# Mutations in an antibody Fv modelled against a Roseburia transposase

The target is an ISL3 family transposase from Roseburia, possibly a single domain of it: MCNCMDEVLEKMCGMENIEQVLPPIEVISERAYLEFTVKEKGKKRERKLPVLLSRCPFCGEPYDEKKKS

The starting Fv, numbered sequentially along each of VH and VL, is: VH: EVQLVESGGGLIQPGGSLRLSCAASGLTISSYGMHWVRQAPGKGLEWVSVLYTNGNTNYADSVKGRFTISRNNSKNTLYLQMNSLRAEDTAIYYCARNRFFRLVSWGQGTLVTVSS VL: DIQMTQSPSSVSASVGDRVTITCRASQGIGTQLAWYQQKPGKAPQLLIYAATNLQSGVPPRFSGSGSGTDFTLTITSLQPEDFASYYCQQAMIGREWTFGGGTKVEIK

Co-folded model of the target and the binder:
């Protein structure tokens, strides 16, 4: 498992104008995700739909499949 | 298997200095944010310091200016230099590995006792 | 600085009991809260992360809930190995790391 996301988070810690970071990581699998905004039929509000990536978006390394719980 | 092993604790008089070591195996410490966390006898956990992969550091206000976190990458070892020690610094000191702003691996700790 | 207030400070319970521990943040932290278990004489271990997710190997009798400022750790059927101290922890941006004061779960 690479450490690319941790390095990105560390850089954000150094940015004075940022007070909170919500990492785009699905915490069980530790996979990065892309978040889509969707409008569902019959609903007034949009919602966020995360889609897990199979590889790290920074380095291309495949994610480890064994962390599923 | 990740292992973190602290050493260098002991009995010291107030005003003294100690350097703690945290030897790592099963991981490269320069690839992760590394932390020190302490626990006074019978008390809760208190965060002490972090050293990030890019060399940035931060410290709890209670130790700022007296403690210095560092690492030696060739020895895969994290350090805590503790100067101007006070009785309230008496604690078990743990090193810990950061993943996504949480501490996923911990050592078993080393005891520092500061008494006159 | 974000303060984490844990309650109760201790609880006496019997095997099989349901135990509930609360943690309150002085400002909103979303779901960026972890729970740690520390057995007597041992190092802490990560139990729950992102408020609700069990770390690998943690039994399903443990659960976490909450978001914002109010968080709960629940043990649904207390086992002998669960007698320990429990700590919540926040680190919203990584510059400010704070633990709750701890909750000691003792055998009655």
């Amino acid at each position: 498992m690479c450490n690319c996301m941790d390095e990105v988070l560390e850089k954000m810690c150094g940015m004075e104008n940022i007070e909170q970071v919500l990492p785009p990581i699905e915490v069980i699998s530790e996979r990065a995700y892309l978040e889509f905004t969707v409008k569902e039929k019959g609903k007034k509000r949009e919602r966020k739909l995360p889609v897990l990536l199979s590889r790290c978006p920074f380095c291309g390394e495949p994610y480890d499949e064994k962390k599923k719980s | 298997e990740v292992q973190l092993v602290e050493s260098g604790g002991g009995l010291i008089q107030p005003g003294g200095s100690l350097r703690l070591s945290c030897a790592a195996s099963g991981l490269t410490i320069s690839s992760y944010g590394m932390h020190w966390v302490r626990q006074a006898p019978g008390k809760g956990l208190e965060w002490v310091s972090v050293l990030y992969t890019n060399g940035n550091t931060n410290y709890a206000d209670s130790v700022k200016g007296r403690f210095t976190i560092s690492r030696n990458n060739s020895k895969n070892t994290l350090y805590l230099q503790m100067n101007s020690l006070r009785a309230e610094d008496t604690a078990i000191y743990y090193c810990a590995r950061n993943r996504f702003f949480r501490l996923v691996s911990w050592g078993q700790g080393t005891l520092v006792t500061v008494s006159s | 600085d974000i303060q984490m207030t844990q309650s109760p400070s201790s609880v006496s319970a019997s095997v099989g009991d349901r135990v509930t521990i609360t943690c309150r943040a002085s400002q909103g932290i979303g779901t960026q809260l972890a729970w740690y278990q520390q057995k007597p004489g041992k190092a802490p271990q990560l139990l729950i992360y992102a408020a609700t997710n069990l770390q690998s190997g943690v039994p399903p009798r443990f659960s976490g809930s909450g978001s914002g400022t109010d968080f709960t750790l629940t043990i649904t059927s207390l086992q002998p190995e669960d007698f320990a101290s429990y700590y919540c922890q926040q680190a919203m941006i990584g510059r400010e790391w704070t633990f709750g004061g701890g909750t000691k779960v003792e055998i009655k």

All structures and changes in binding described here are computed predictions, not measurements.

(1) The predicted outcome of VH Y32E is a loss of binding to the target. The tyrosine only grazes target E10, and the candidate cannot be placed reliably. Repulsion between the new glutamate and the acidic target helix bearing D6 and E10 is a possible cause.

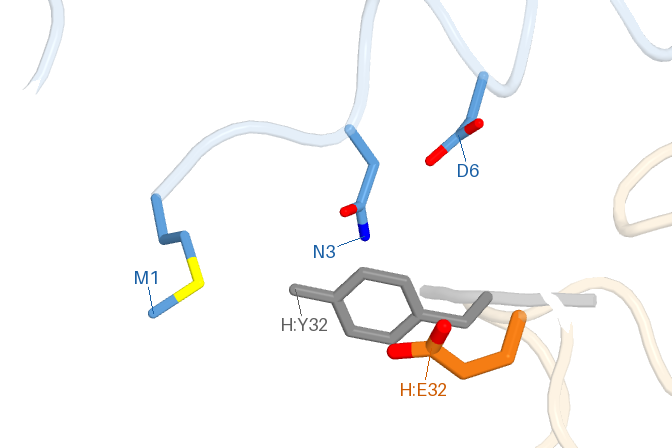
VH Y32E near target M1, N3 and D6, with the old side chain gray, the new one orange and target residues blue. In every panel, a dashed line is a polar contact in that particular model; only those that persist from model to model count as bonds in the text.

(2) If the binder is given VH T53R+R102K, it is predicted to bind worse. VH T53 packs against target E10 and hydrogen-bonds to it through both backbone and side chain, while VH R102 forms a salt bridge with target E30. The new pose is uncertain, but the added positive charge evidently does not compensate for changing these residues.

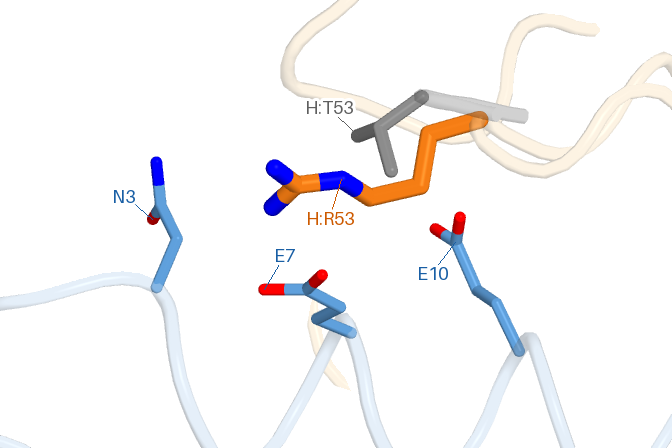
VH T53R with target N3, E7 and E10.

(3) The VH G33A+VL Y49H candidate seems, in the model, to bind about as strongly as the best design so far, still the starting Fv, and is not kept. The VH G33 backbone hydrogen-bonds to target E10. VL Y49 rests on target V27 and hydrogen-bonds to the backbone of V27 and I28. No dependable pose shows whether these contacts survive.

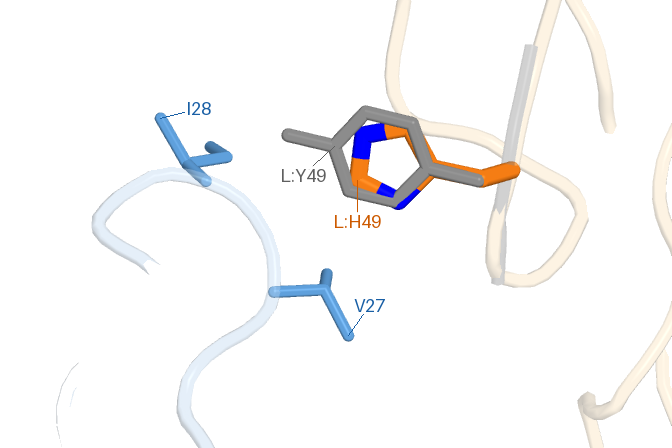
VL Y49H with target V27 and I28.

(4) The VH Y52L+VL Q32R candidate is predicted to bind worse. VH Y52 lies against target E10 and C13, and VL Q32 hydrogen-bonds to target Q20 and the V21 backbone while touching L22. With the new geometry unresolved, either the lost ring or the longer, charged side chain could be responsible.

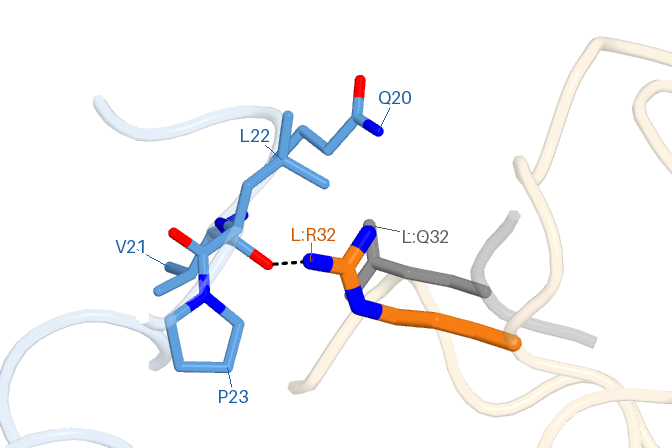
VL Q32R with target Q20, V21, L22 and P23.

(5) The computed outcome of VH S31I+T53H is weaker binding. The VH S31 backbone hydrogen-bonds to target N3, and VH T53 engages target E10. The candidate has no clear pose. Both candidates that enlarge VH T53 fare worse, suggesting that a small hydroxyl side chain suits this spot, although neither isolates it.

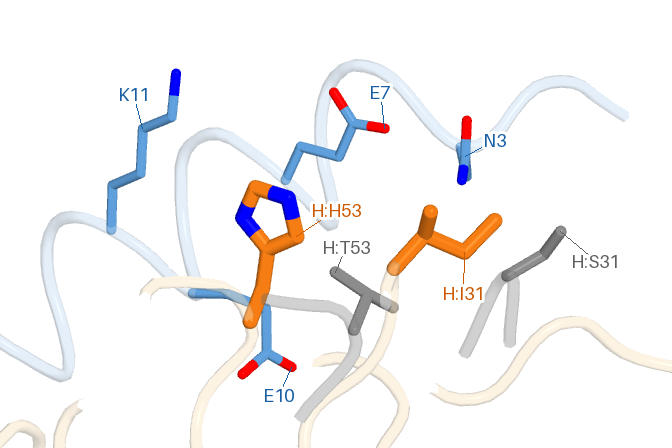
VH T53H and S31I with target N3, E7, E10 and K11.

(6) Given VH Y52R+VL S56N, the binder is expected to bind no differently, and neither mutation is retained. VL S56 only brushes target S69. Arginine might replace the packing of VH Y52 on target E10 with charge attraction, but the pose is too uncertain to confirm this.

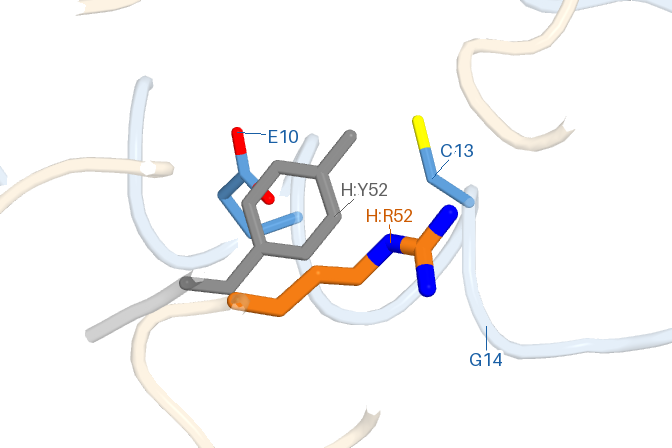
VH Y52R with target E10, C13 and G14.

(7) The VL N53P+M92S candidate appears in the model to bind more strongly, and becomes the best design so far. VL N53 packs on target V27, whereas the proline makes no steady contact. Serine keeps the backbone hydrogen bond between VL position 92 and target V21 but gives up the methionine's packing on Q20. VL I93 also loses contact with target C13, I18 and V21. These losses do not explain the gain, and neither mutation can be credited alone.

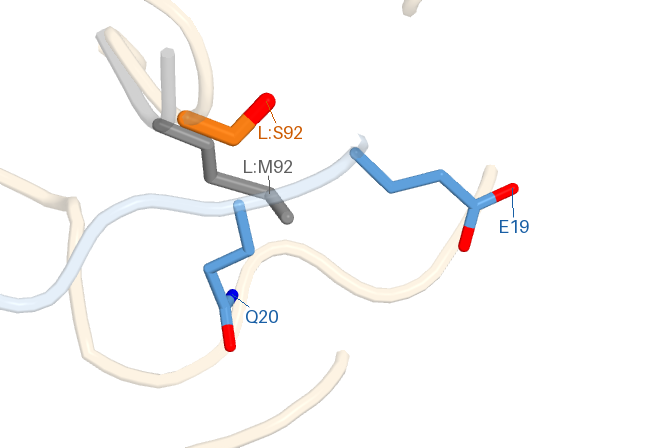
VL M92S with target E19 and Q20.

(8) The VH F101L+VL S92V candidate is expected to bind worse than this new best design. VH F101 covers a hydrophobic patch of target L9, C13 and V21, and VL S92 pairs with the V21 backbone. Leucine may fill the patch less well, or the branched valine may disturb the pairing; no trustworthy pose distinguishes the two.

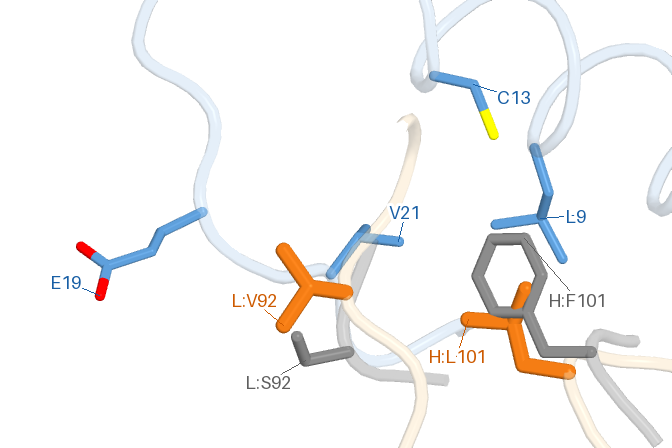
VH F101L and VL S92V with target L9, C13, E19 and V21.

(9) The predicted outcome of VH F101Y+VL T31G is a large loss of binding. VL T31 has no steady target contact, so suspicion falls on VH F101Y, which could force a hydroxyl into the nonpolar patch. The pose is unresolved, however, and glycine could also loosen its own loop.

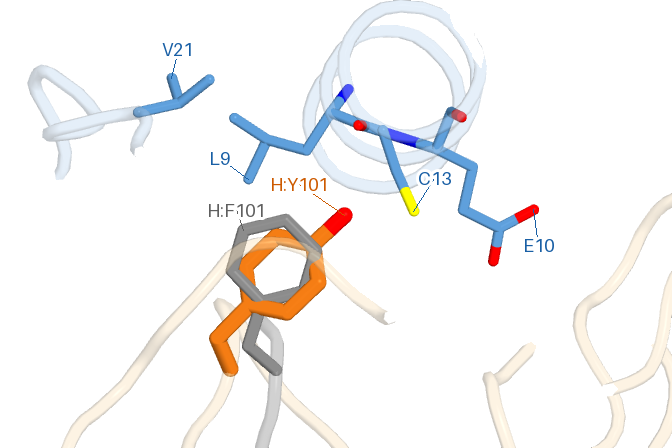
VH F101Y with target L9, E10, C13 and V21.

(10) With VL Q32E+R95K, the binder is predicted to bind worse. The glutamate packs on target L22 and P23 but lacks the glutamine's hydrogen bond to the V21 backbone. VL R95 packs on target C13 and hydrogen-bonds to the backbone of C13 and M15, whereas lysine just reaches I18. Both mutations reduce the capacity to donate hydrogen bonds, which plausibly matters against exposed backbone carbonyls.

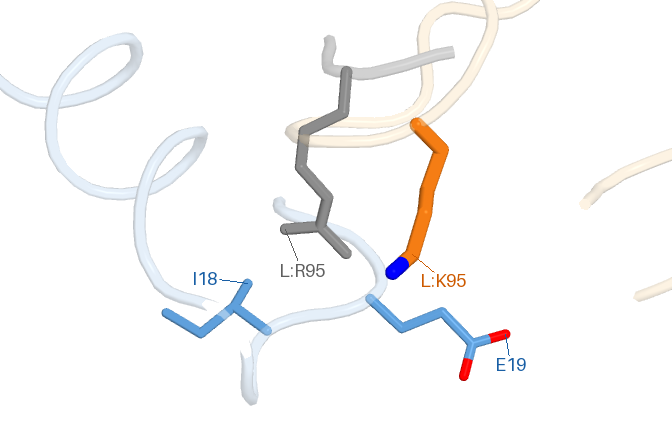
VL R95K with target I18 and E19, the old binder laid onto the new pose.

(11) In the model, VL I93N seems to bind about as strongly as the best design so far, and is set aside. The isoleucine packs on target E19 and Q20, while asparagine only skims C13, I18 and E19. VH F101 also loses its contact with target C13. The isoleucine's packing therefore appears dispensable in this design.

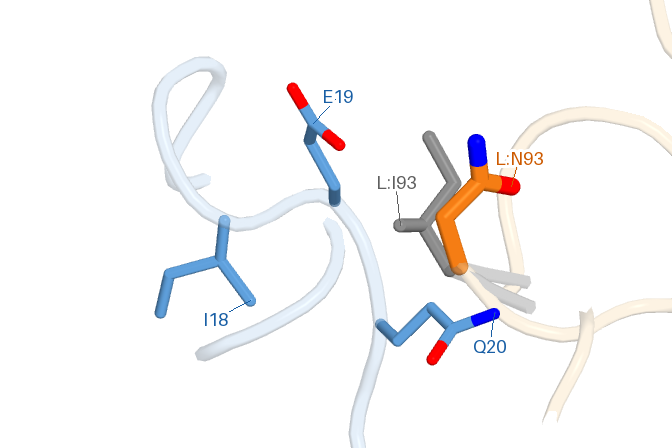
VL I93N with target I18, E19 and Q20.

(12) The VL S92L candidate is predicted to bind about as well, so serine stays. Leucine packs on target Q20 but loses the backbone hydrogen bond to V21. VL I93 gains packing on target M12, C13 and I18, while VH F101 leaves C13. These changes may roughly cancel.

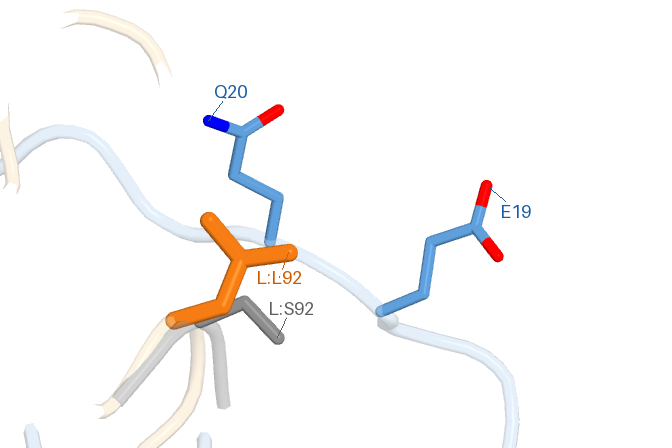
VL S92L with target E19 and Q20.

(13) The computed outcome of VH Y52N+N98D is a steep fall in binding. VH Y52 packs on target E10, and VH N98 lies at the edge of target D6. No reliable pose emerges. Since arginine appears tolerated at VH position 52, losing the ring may matter less than placing an aspartate beside the acidic helix.

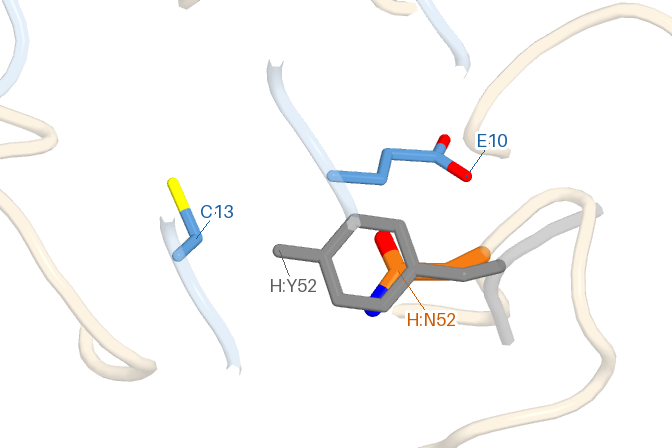
VH Y52N with target E10 and C13.

(14) If given VL G30Y, the binder is expected to bind much as before, and the mutation is dropped. The glycine scarcely meets target Q20. Tyrosine adds packing on target L22, and VL A50 gains contact with V27, but the extra contact brings no evident benefit.

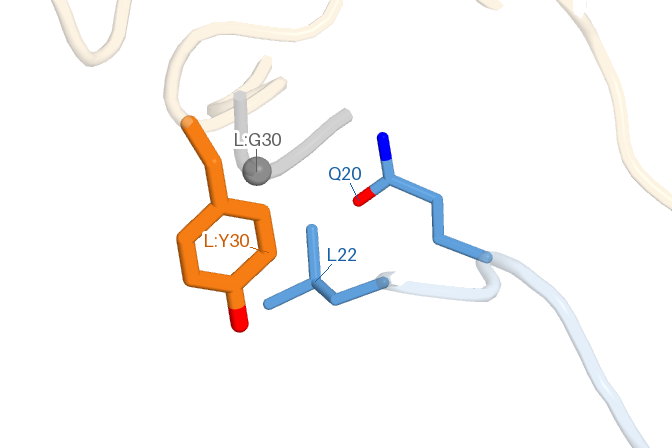
VL G30Y with target Q20 and L22.

(15) The model suggests that VL Y49W binds more strongly, making it the best design so far. At this stage the tyrosine packs only on target V27, without its original hydrogen bonds. Tryptophan covers both V27 and I28. This single framework mutation probably helps by burying more of these two hydrophobic side chains.

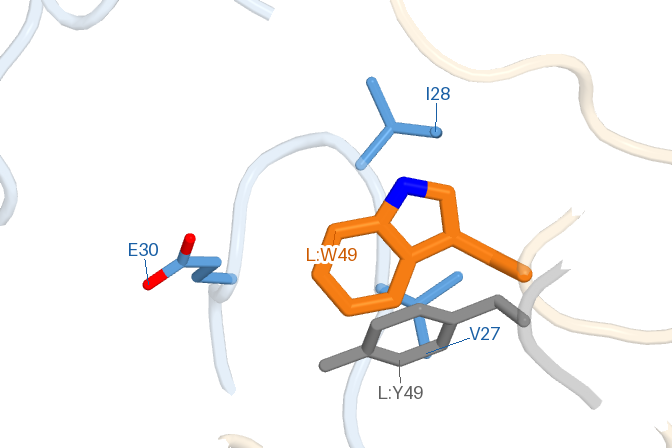
VL Y49W with target V27, I28 and E30.

(16) The VH R99K+F101Y candidate is predicted to bind far worse. VH R99 forms salt bridges with both target D6 and E30, which lysine may struggle to span, and VH F101 packs on target L9 and C13. The new arrangement is uncertain. Both candidates containing VH F101Y suffer large losses, implicating the hydroxyl without isolating it.

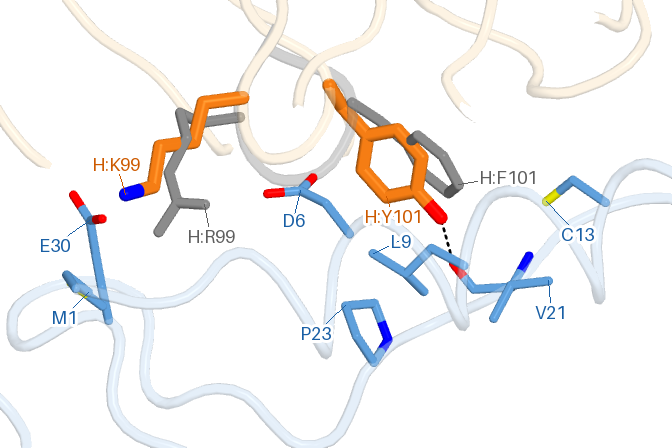
VH R99K and F101Y with target M1, D6, L9, C13, V21, P23 and E30.

(17) The expected outcome of VH F100Y+VL G28Y is a loss of binding. VH Y100 keeps the phenylalanine's packing on target M5, D6, L9, I25 and E30 and its backbone hydrogen bond to D6. VL Y28 keeps the backbone hydrogen bond to target Q20. In addition, VL Q27 gains a hydrogen bond to target E19, and VL W49 reaches E30. The contacts do not account for the decline, though burying a hydroxyl could carry a cost.

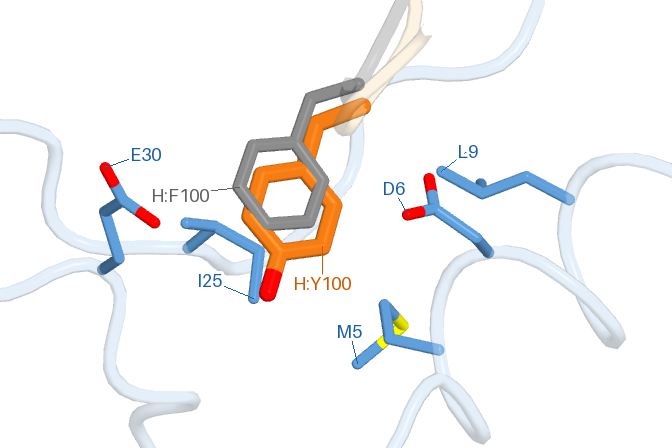
VH F100Y with target M5, D6, L9, I25 and E30.

(18) Given VL W49L+G94I, the binder is predicted to bind better, and both mutations are kept. Leucine preserves the packing on target V27 and I28. Where VL G94 hardly touches target C13, isoleucine packs on C13, I18, E19 and V21 and forms a backbone hydrogen bond with E19. VL A50 gains contact with target V27 and VL S92 gains a hydrogen bond to the V21 backbone, while packing is lost between VL S92 and target Q20 and between VL I93 and target E19. Filling the space beside the glycine is a plausible source of the gain, but the two mutations are not tested separately.

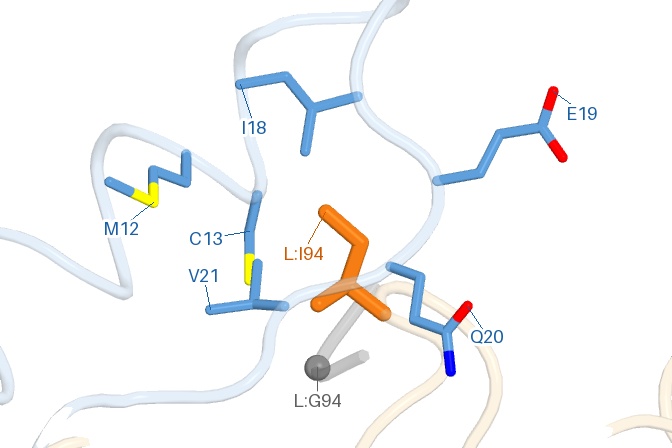
VL G94I with target M12, C13, I18, E19, Q20 and V21.

Candidate 18 is the best design overall. It carries VL Y49L+N53P+M92S+G94I with VH unchanged, and is predicted to bind far better than the starting Fv, with moderate confidence in the interface.

Its sequence is: VH: EVQLVESGGGLIQPGGSLRLSCAASGLTISSYGMHWVRQAPGKGLEWVSVLYTNGNTNYADSVKGRFTISRNNSKNTLYLQMNSLRAEDTAIYYCARNRFFRLVSWGQGTLVTVSS VL: DIQMTQSPSSVSASVGDRVTITCRASQGIGTQLAWYQQKPGKAPQLLILAATPLQSGVPPRFSGSGSGTDFTLTITSLQPEDFASYYCQQASIIREWTFGGGTKVEIK

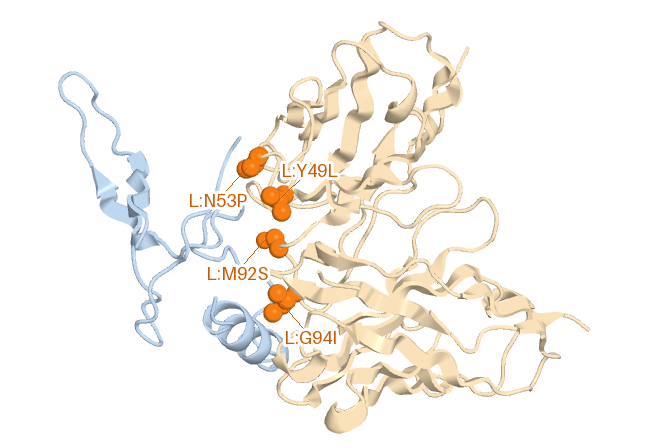
The whole final complex, with the target pale blue, the binder pale orange and side chains that differ from the start as orange spheres.

Against the target's helix, the predictions favor keeping the original VH residues: R99 bridging target D6 and E30, a small hydroxyl at T53 for target E10, and phenylalanines at 100 and 101 over target M5, I25, L9 and C13. Along the target's loops, they favor a hydrophobic residue at VL 49 covering V27 and I28, and isoleucine at VL 94 against C13, I18 and V21. They also favor VL R95 and S92 for hydrogen bonds to the target backbone, with glutamine retained at VL 32. VL 30 and 93 appear more permissive.

The predictions disfavor acidic residues near target D6 and E10, bulk at VH 53, tyrosine at VH 100 or 101, and lysine in place of the interface arginines. Most of these cautions rest on paired mutations, so they apply less firmly to any single position.